The target is a thioesterase domain-containing protein from Trichosporonaceae.

Target sequence: MATETEQRQQQDTATDSRTRTMVPAVEEDTVLLARWLRRMPFAGDTFASSCRAIEAEPLPPINAKGGRDAEGWTAVYEVTVKPEWVNGMGGLHGAAAAWIVDMFTNTSINRLATDTWNPWGPSINIEMNYYAPAMIGTRLRVETVIERMGASISTCRCLISDATTGRRVAGGMHTTMRPAGRKHNPNILLLPERKKPFAKL

Starting nanobody, numbered sequentially along its chain: DVQLVESGGGVVQPGGSLRLSCVASGYNFGLYSMGWYRQAPGKEREKVAHISFFGSAFYADSAKGRFTISRDESKNTVYLQMNSLRPEDTAAYYCRARDSAKSADYWGQGTLVTVSS

The two are predicted to dock like this:
Amino acid sequence: MATETEQRQQQDTATDSRTRTMVPAVEEDTVLLARWLRRMPFAGDTFASSCRAIEAEPLPPINAKGGRDAEGWTAVYEVTVKPEWVNGMGGLHGAAAAWIVDMFTNTSINRLATDTWNPWGPSINIEMNYYAPAMIGTRLRVETVIERMGASISTCRCLISDATTGRRVAGGMHTTMRPAGRKHNPNILLLPERKKPFAKL
Amino acid sequence: DVQLVESGGGVVQPGGSLRLSCVASGYNFGLYSMGWYRQAPGKEREKVAHISFFGSAFYADSAKGRFTISRDESKNTVYLQMNSLRPEDTAAYYCRARDSAKSADYWGQGTLVTVSS
Repeated sequence: MATETEQRQQQDTATDSRTRTMVPAVEEDTVLLARWLRRMPFAGDTFASSCRAIEAEPLPPINAKGGRDAEGWTAVYEVTVKPEWVNGMGGLHGAAAAWIVDMFTNTSINRLATDTWNPWGPSINIEMNYYAPAMIGTRLRVETVIERMGASISTCRCLISDATTGRRVAGGMHTTMRPAGRKHNPNILLLPERKKPFAKL
Repeated sequence: DVQLVESGGGVVQPGGSLRLSCVASGYNFGLYSMGWYRQAPGKEREKVAHISFFGSAFYADSAKGRFTISRDESKNTVYLQMNSLRPEDTAAYYCRARDSAKSADYWGQGTLVTVSS
């Protein structure tokens, strides 16, 4: 049930240099993430096959308007580069990197939804920067940060790095706009009528 | 390798101001997100503010409108300007640096802020 991963969890409060601020994911979180990604008709299955949920800050509390004040909220995922994601030189294709930015920022935005509020909307801008190649088998760490979450516009930034070496691979910014006047639908727009699958378990 | 040293804590009356500093050494300052956390006695450590790896500042609700985080890259320093201080702001304040590419966290040893009459 996604309720465990949506709730705040006690962080390790030790005062030494290893005090954590992120809540580690459990295996169920990866199962739910993969199920969510497989529902995307464009490339969802191949990316879901190697994804992992890694960690996230506790979800911000629901505010008086029924949403969340989520600016700054950080979540981390991982995917491992598969052969079908590479360009002609054998490294991660720029379009696959853009898919990762698109879908994992979108995933982070959707995780913030409540029963009465979903900040998701269609993309109006995706900006990419490319830093280094990533070869087949590279574990990619995907960190997202909500930069802005207003009434209609959400902006989420993403850094893709080699999880082993820390080398930056790509980065991006994804801006979405919720259409005016649309009522909240707790089901994800790509899967109309679906109840909150993470929360029901 | 990475060292963080906080300063600027002290005793101040309610409504007063303090400016905390965190000097960082041993790394490229522009590659890290930097932030301030605090811990009052008997309570859990909580985020106060941070500057992300792309340079944007974010604040906890308890800090919005009163505190300002900033960085001076030429001095490898992150600041927390605290205004309109209240007794509930009394805590040890800790600087944190996070290498988002490696998920590595570094903490300073803390500086004490006491807000009392």

All structures and effects on binding described here come from computational prediction, and none has been measured in a laboratory.

Q: The first variant changes binder Phe29 to Pro, Tyr32 to Asn and Ser100 to Thr. The first two, in CDR1, have no steady target contact, while Ser100 in CDR3 grazes target Arg141 and Glu143. Can these edits be regarded as beneficial?

A: Yes, they are predicted to help, and this variant becomes the parent, the design on which further edits are made. The binder shifts, Thr100 makes a backbone hydrogen bond to target Arg141, and Asn32 brushes target Leu159 and Arg168. Binder Phe53 gains packing against target Arg157, though some CDR3 packing is lost. The new hydrogen bond may contribute, but no edit can be credited separately.

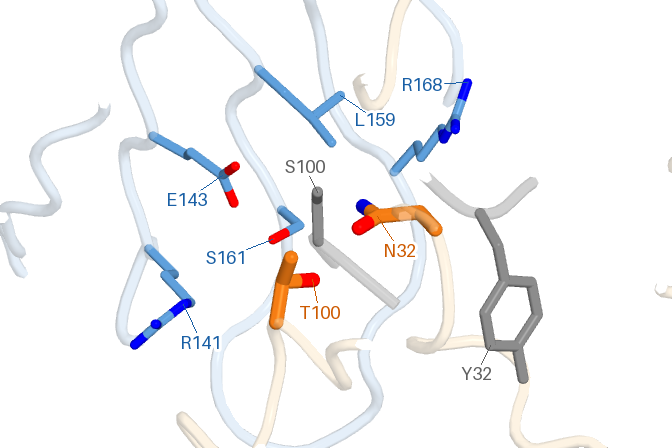
Binder edits Ser100 to Thr and Tyr32 to Asn are shown with old side chains in gray, new ones in orange, and target Arg141, Glu143, Leu159 and Arg168 in blue. These views use one predicted model apiece and draw its polar contacts as dashes; the text goes by what most predictions agree on, which may be fewer bonds.

Q: Binder Asp105 in CDR3 hydrogen-bonds to the backbone and side chain of target Thr21. Should an Asp105 to His variant bind worse than the parent?

A: Yes, it is predicted to bind worse, and the parent stays. The variant cannot be placed on the target with confidence. A compact carboxylate probably accepts these hydrogen bonds more readily than a larger, mostly neutral ring.

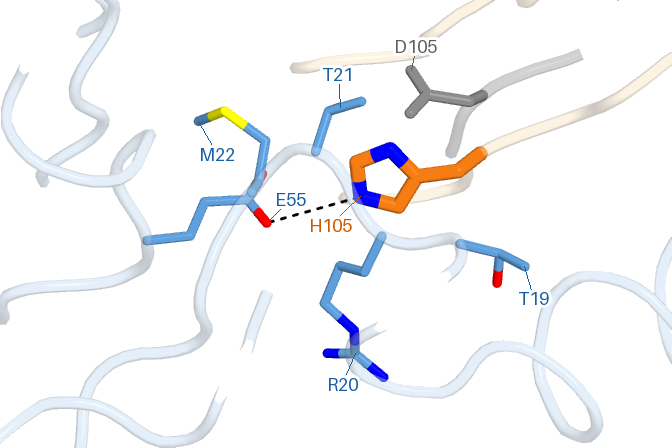
Binder Asp105 to His is shown with target Thr19, Arg20, Thr21 and Met22.

Q: Binder Ala101 in CDR3 only skims target loop residues Ala163, Thr165 and Gly166. What would you expect from Ala101 to Val?

A: Expect much stronger binding, and the edit is carried forward. In a shifted pose, Val101 rests against target Ala163 and makes a backbone hydrogen bond to target Arg141. Binder Asn32 and Thr100 gain hydrogen bonds to target Glu143, while binder Phe53 loses its backbone bond to target Arg168. Valine's extra methyl groups plausibly fill space that alanine leaves open, helping CDR3 settle.

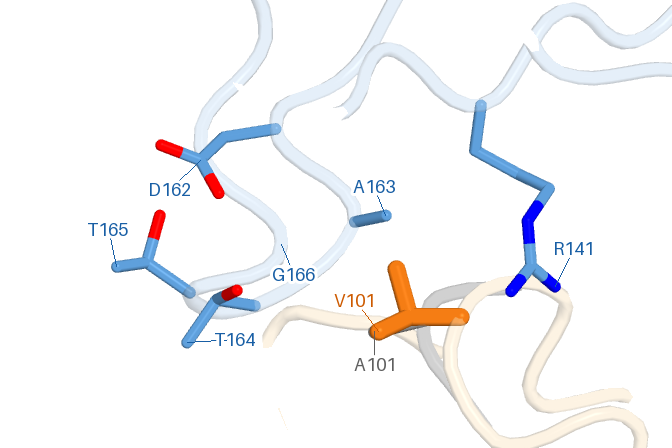
Binder Ala101 to Val is shown with target Arg141, Ala163, Thr165 and Gly166.

Q: Binder Leu31 in CDR1 has no consistent target contact in the parent. Can Leu31 to Ile be considered helpful for engaging the target?

A: Yes, modelled binding improves, and the edit is kept. Ile31 makes only glancing contact with target Arg168. Binder Pro29 now packs against target Gly166, and binder Phe54 loses its packing against target Glu147. Branching nearer the backbone may adjust the shape of CDR1, but the residue's own contacts do not explain the gain.

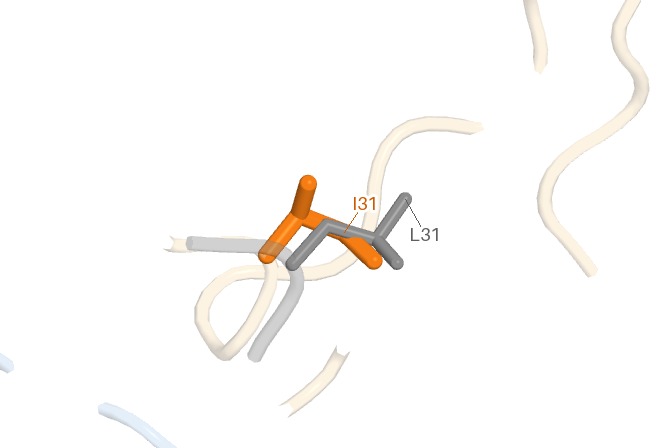
Binder Leu31 to Ile is shown with no target residue near enough to draw.

Q: Binder Phe54 in CDR2 lies against target Arg157, and binder Arg96 in CDR3 packs and hydrogen-bonds with target Thr21. Should a variant with Phe54 to Tyr and Arg96 to Trp bind worse than the parent?

A: No, it is predicted to bind better and becomes the parent. Tyr54 still lies against target Arg157, and Trp96 packs against target Thr21 without the hydrogen bond. Binder Arg98 now hydrogen-bonds to that threonine and moves a salt bridge from target Glu55 to Glu57. The broad indole ring and the rearranged arginine may suit this patch, though the effects of the two edits cannot be separated.

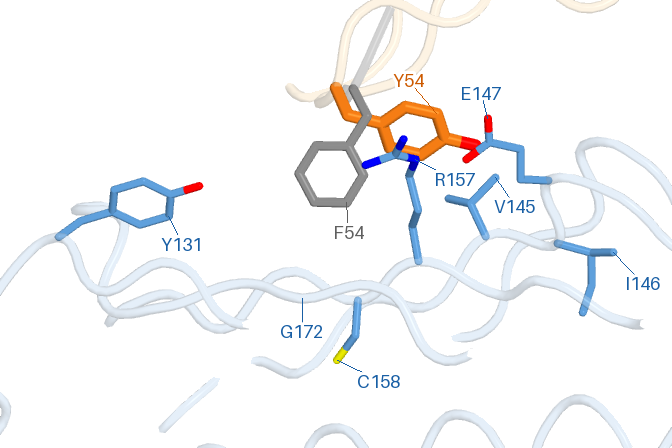
Binder Phe54 to Tyr is shown with target Val145, Glu147 and Arg157.

Q: Binder Ser103 in CDR3 hydrogen-bonds to target Glu55 and Arg141 and has a backbone hydrogen bond with target Arg20. What would you expect from Ser103 to Asp?

A: Expect much weaker binding, so the edit is dropped. No reliable bound arrangement emerges. Although the nearby target arginines could attract aspartate, it cannot donate a hydrogen bond as serine's hydroxyl does, and it probably repels target Glu55.

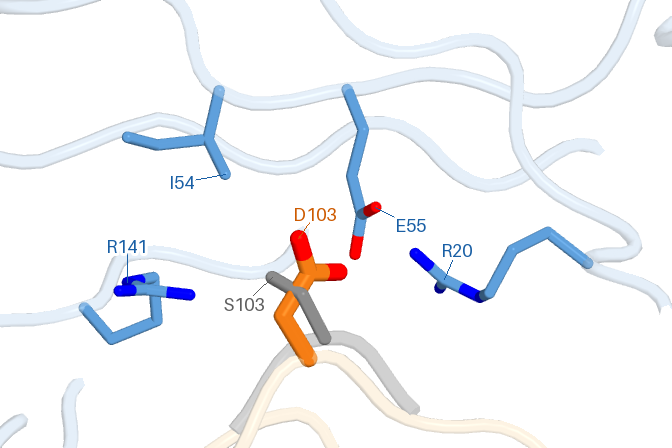
Binder Ser103 to Asp is overlaid on the parent's pose beside target Arg20, Glu55 and Arg141.

Q: Binder Gly30 in CDR1 grazes target Gly166. Binder Val101 packs against target Ala163 and Gly166, with a backbone bond to Arg141. Can Gly30 to Leu with Val101 to Arg be regarded as beneficial?

A: No, the pair is predicted to be strongly detrimental and is discarded. The binder's position becomes uncertain. Both edits add bulk near the same target loop, and the new arginine may repel target Arg141, so either could be responsible.

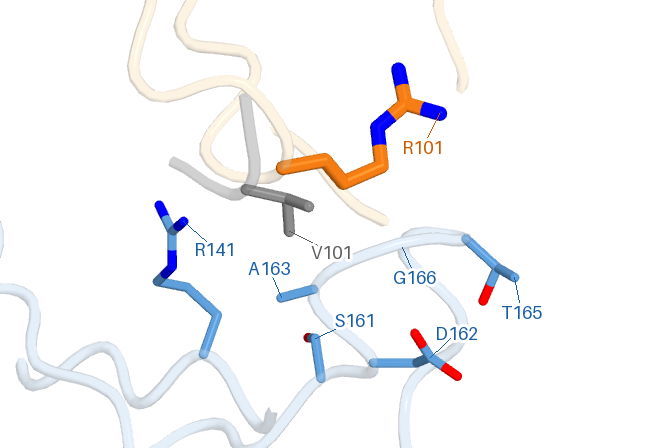
Binder Val101 to Arg is overlaid on the parent's pose beside target Arg141, Ala163 and Gly166.

Q: Binder Pro29 and Val101 both meet target Gly166, while binder Arg98 contacts target Thr21, Met22 and Glu57. Should a variant with Pro29 to Ala, Arg98 to Tyr and Val101 to His bind worse than the parent?

A: Yes, far worse by prediction, and the parent stands. There is no trustworthy pose to inspect. Tyrosine cannot replace arginine's salt bridge, histidine may crowd the target loop, and alanine loosens proline's backbone constraint, but their shares in the loss are unknown.

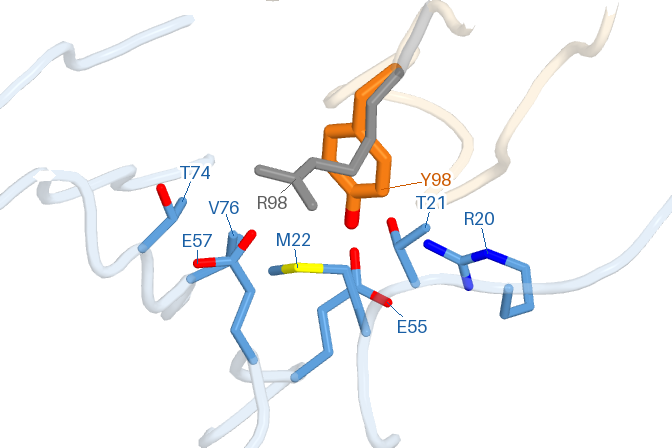
Binder Arg98 to Tyr is overlaid on the parent's pose beside target Thr21, Met22, Glu55 and Glu57.

Q: Binder Val101 sits against target Ala163 and Gly166 and has a backbone bond to target Arg141. What would you expect from Val101 to Phe alone?

A: Expect much weaker binding, and valine stays. Phe101 packs against target Arg141, Ser161 and Gly166, but the backbone bond disappears. Despite some gains elsewhere, binder Pro29, Asn32 and Arg98 each lose a contact. Since valine also outperforms alanine, the site seems to suit a nonpolar side chain of intermediate size.

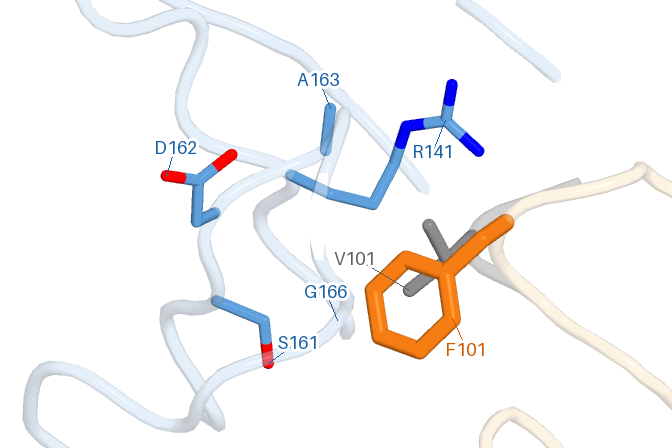
Binder Val101 to Phe is shown with target Arg141, Ser161, Ala163 and Gly166.

Q: Binder Arg98 forms a salt bridge with target Glu57, hydrogen-bonds to target Thr21 and leans on target Met22. Can Arg98 to Lys be considered beneficial?

A: No, it is computed to be very harmful and is not kept. The prediction finds no convincing placement for the binder. Lysine preserves the charge, which suggests that arginine's longer reach and flat, hydrogen-bonding guanidinium group also matter.

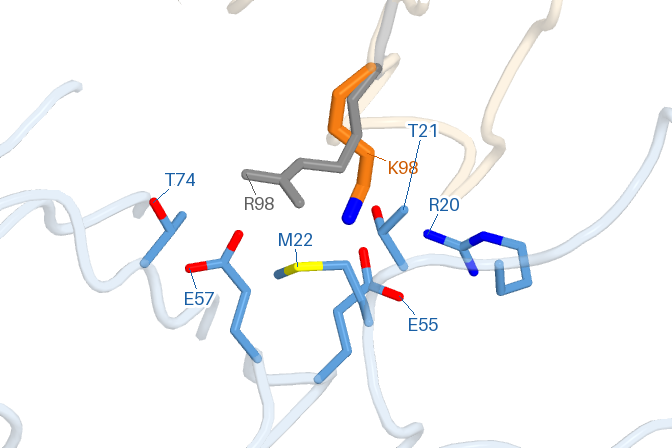
Binder Arg98 to Lys is overlaid on the parent's pose beside target Thr21, Met22 and Glu57.

Q: Binder Ser103 hydrogen-bonds with target Arg20, Glu55 and Arg141. In this parent, binder Asp105 has a salt bridge with target Arg20 as well as its bonds to Thr21. Should Ser103 to Ile with Asp105 to Phe weaken binding?

A: Yes, predicted binding is far worse, and neither edit is retained. The binder shifts, with Ile103 against target Ile54, Glu55 and Arg141, and Phe105 against target Thr21. Both positions lose their polar bonds, and binder Arg98 trades target Glu57 for Glu143. Nonpolar packing appears to be a poor substitute on this charged surface.

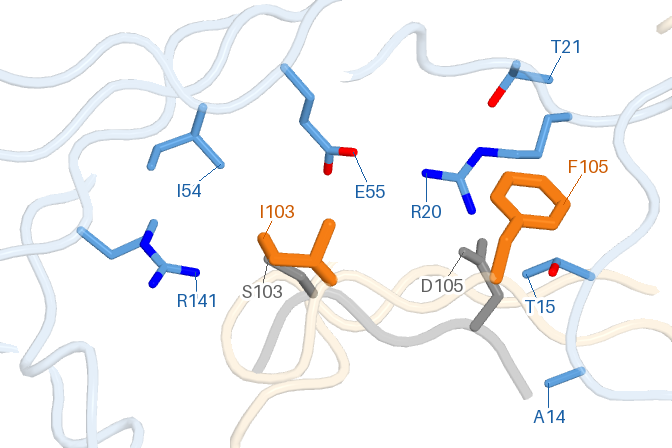
Binder Ser103 to Ile and Asp105 to Phe are shown with target Arg20, Thr21, Ile54, Glu55 and Arg141.

Q: Binder Thr100 packs against target Val76 and hydrogen-bonds with target Arg141 and Glu143, while binder Ser103 and Asp105 bond to the patch around target Arg20. What would you expect from Thr100 to Leu, Ser103 to Tyr and Asp105 to Pro together?

A: Expect far weaker binding, leaving the parent unchanged. In an altered pose, Leu100 meets target Leu159 and Gly166, and Pro105 just brushes target Thr19 and Thr21. Tyr103 lies against target Ile54 and Glu55 and hydrogen-bonds to target Glu78. These contacts probably cannot make up for dismantling so much of CDR3's polar network.

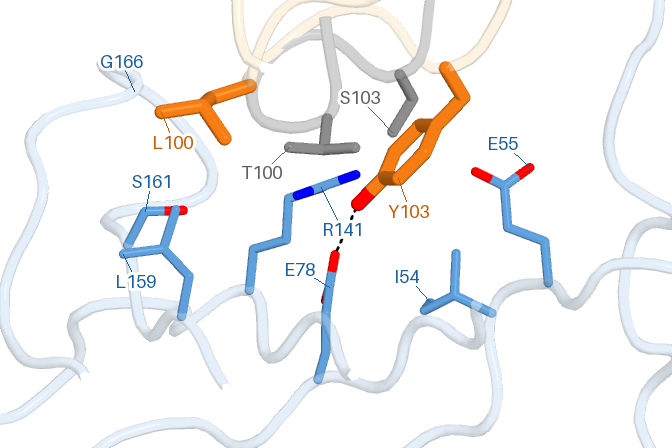
Binder Thr100 to Leu and Ser103 to Tyr are shown near target Glu55, Glu78, Leu159 and Gly166, with the parent laid onto the variant's pose.

Q: In CDR2, binder Phe53 covers target strand residues Glu143, Val145, Arg157, Cys158 and Leu159, and binder Phe58 covers target Glu71, Gly72, Val145 and Glu147. Can Phe53 to Val with Phe58 to Leu be regarded as beneficial?

A: No, the predicted loss is large, and both rings stay. The variant has no dependable pose. The replacements are still hydrophobic, so the breadth and flatness of one or both rings probably matter.

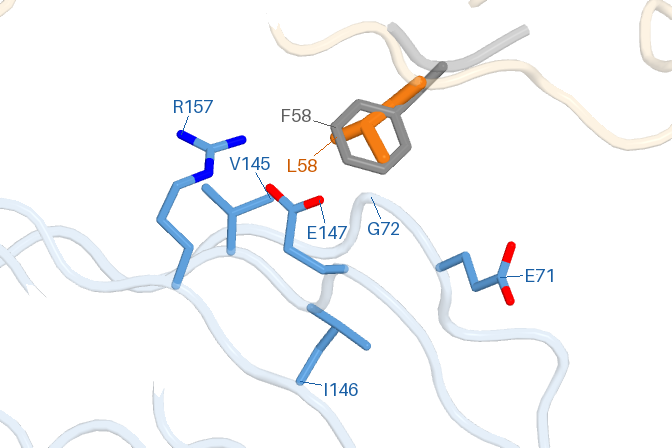
Binder Phe58 to Leu is shown with target Glu71, Gly72, Val145 and Glu147.

Q: Binder Tyr54 rests against target Arg157. Should a Tyr54 to Glu variant bind worse than the parent?

A: Yes, it is expected to bind much worse and is set aside. Where it would sit is unclear. Glutamate could in principle pair with the arginine, but it gives up the ring's packing surface and may be repelled by nearby target Glu147.

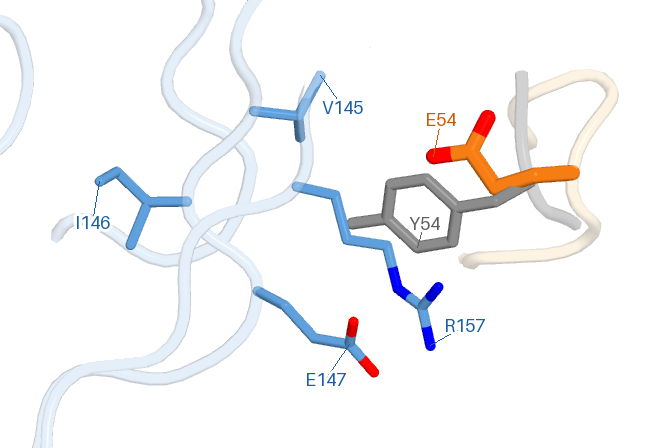
Binder Tyr54 to Glu is overlaid on the parent's pose beside target Val145, Glu147 and Arg157.

Q: Binder Phe58 spans target Glu71, Gly72, Val145 and Glu147. What would you expect from Phe58 to Asn alone?

A: Expect a steep fall in binding, so phenylalanine remains. The model does not settle on a credible complex. A small polar amide probably cannot cover the surface over target Gly72 and Val145, where glycine's lack of a side chain leaves room for a ring.

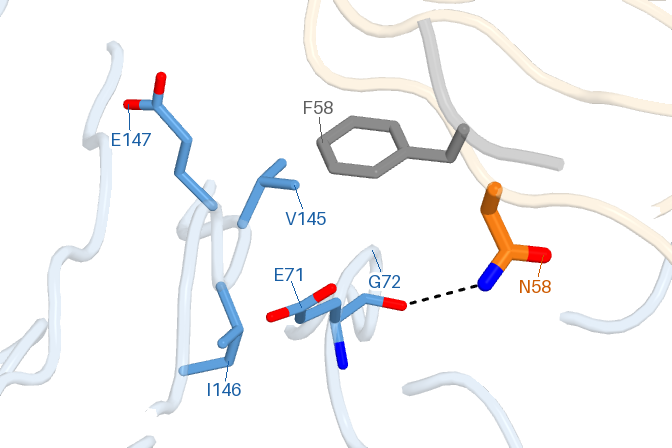
Binder Phe58 to Asn is shown with target Glu71, Gly72, Val145 and Glu147.

Q: Binder Tyr54 contacts target Arg157, and binder Asp105 bonds to target Arg20 and Thr21. Can Tyr54 to Phe with Asp105 to Ala be considered helpful?

A: No, the pair is predicted to be detrimental and is dropped. Phe54 packs against target Val145, Glu147 and Arg157, but Ala105 scarcely reaches target Thr21. Binder Arg98 loses its bonds to target Thr21 and Glu57 and pairs with Glu143. The missing carboxylate is the likelier cause, although this variant does not isolate it.

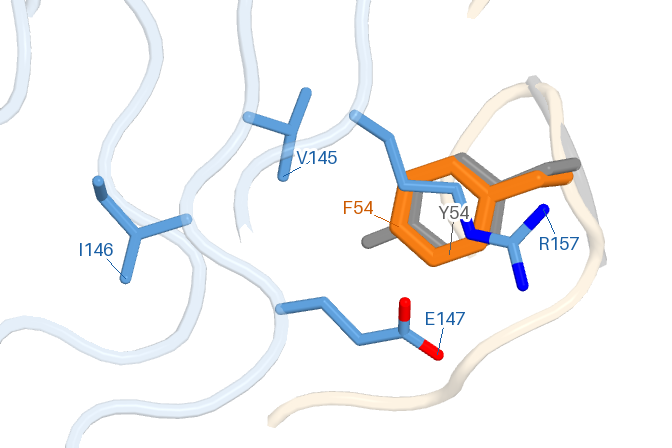
Binder Tyr54 to Phe is shown with target Val145, Glu147 and Arg157.

Q: Binder Tyr54 meets target Arg157, binder Thr100 bonds with target Arg141 and Glu143, and binder Val101 contacts target Arg141, Ala163 and Gly166. Should a variant with Tyr54 to Val, Thr100 to His and Val101 to Thr bind worse than the parent?

A: Yes, it is predicted to bind far worse and is not adopted. The pose moves, though Val54 still meets target Arg157 and His100 hydrogen-bonds with target Arg141, Glu143 and Ser161. Thr101 loses the backbone bond and only skims the target loop, and binder Pro29 and Asn32 lose contacts there too. Threonine may be too polar for valine's place, but the other edits could also contribute.

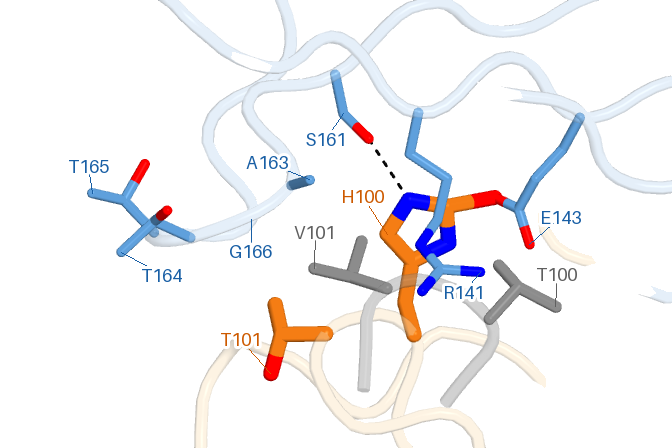
Binder Thr100 to His and Val101 to Thr are shown with target Arg141, Glu143, Ser161, Ala163 and Gly166.

The best design carries Phe29 to Pro, Leu31 to Ile, Tyr32 to Asn, Phe54 to Tyr, Arg96 to Trp, Ser100 to Thr and Ala101 to Val. It is predicted to bind far better than the starting nanobody, with a confidently modelled interface.

Final sequence: DVQLVESGGGVVQPGGSLRLSCVASGYNPGINSMGWYRQAPGKEREKVAHISFYGSAFYADSAKGRFTISRDESKNTVYLQMNSLRPEDTAAYYCWARDTVKSADYWGQGTLVTVSS

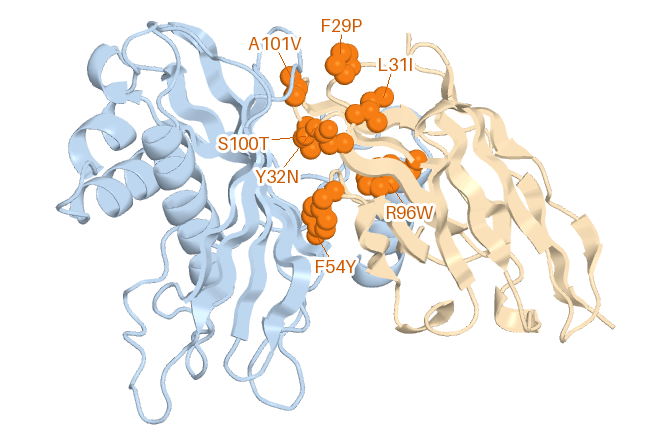
The whole final complex is shown with the target in pale blue, the binder in pale orange, and side chains that differ from the start as orange spheres.

Against this target, the predictions favor an aromatic CDR2 and a closely fitted, largely polar CDR3. Binder Phe53 and Phe58 spread over the strands around target Val145, and a ring at binder position 54 lies against target Arg157.

In CDR3, they favor arginine at 98 to link target Thr21 and Glu57, valine at 101 against target Ala163 and Gly166, a small hydroxyl side chain at 103 between target Glu55 and Arg141, and aspartate at 105 for target Arg20 and Thr21. Single edits support each of these preferences. Binder Ile31 also helps on its own, perhaps indirectly, whereas binder Pro29, Asn32, Trp96 and Thr100 are supported only in combination with other edits.

The predictions argue against bulk at binder position 101, negative charge at 54 or 103, and replacing the CDR2 rings with smaller side chains. They also disfavor trading CDR3's hydrogen bonds for hydrophobic packing, or treating lysine as a substitute for Arg98.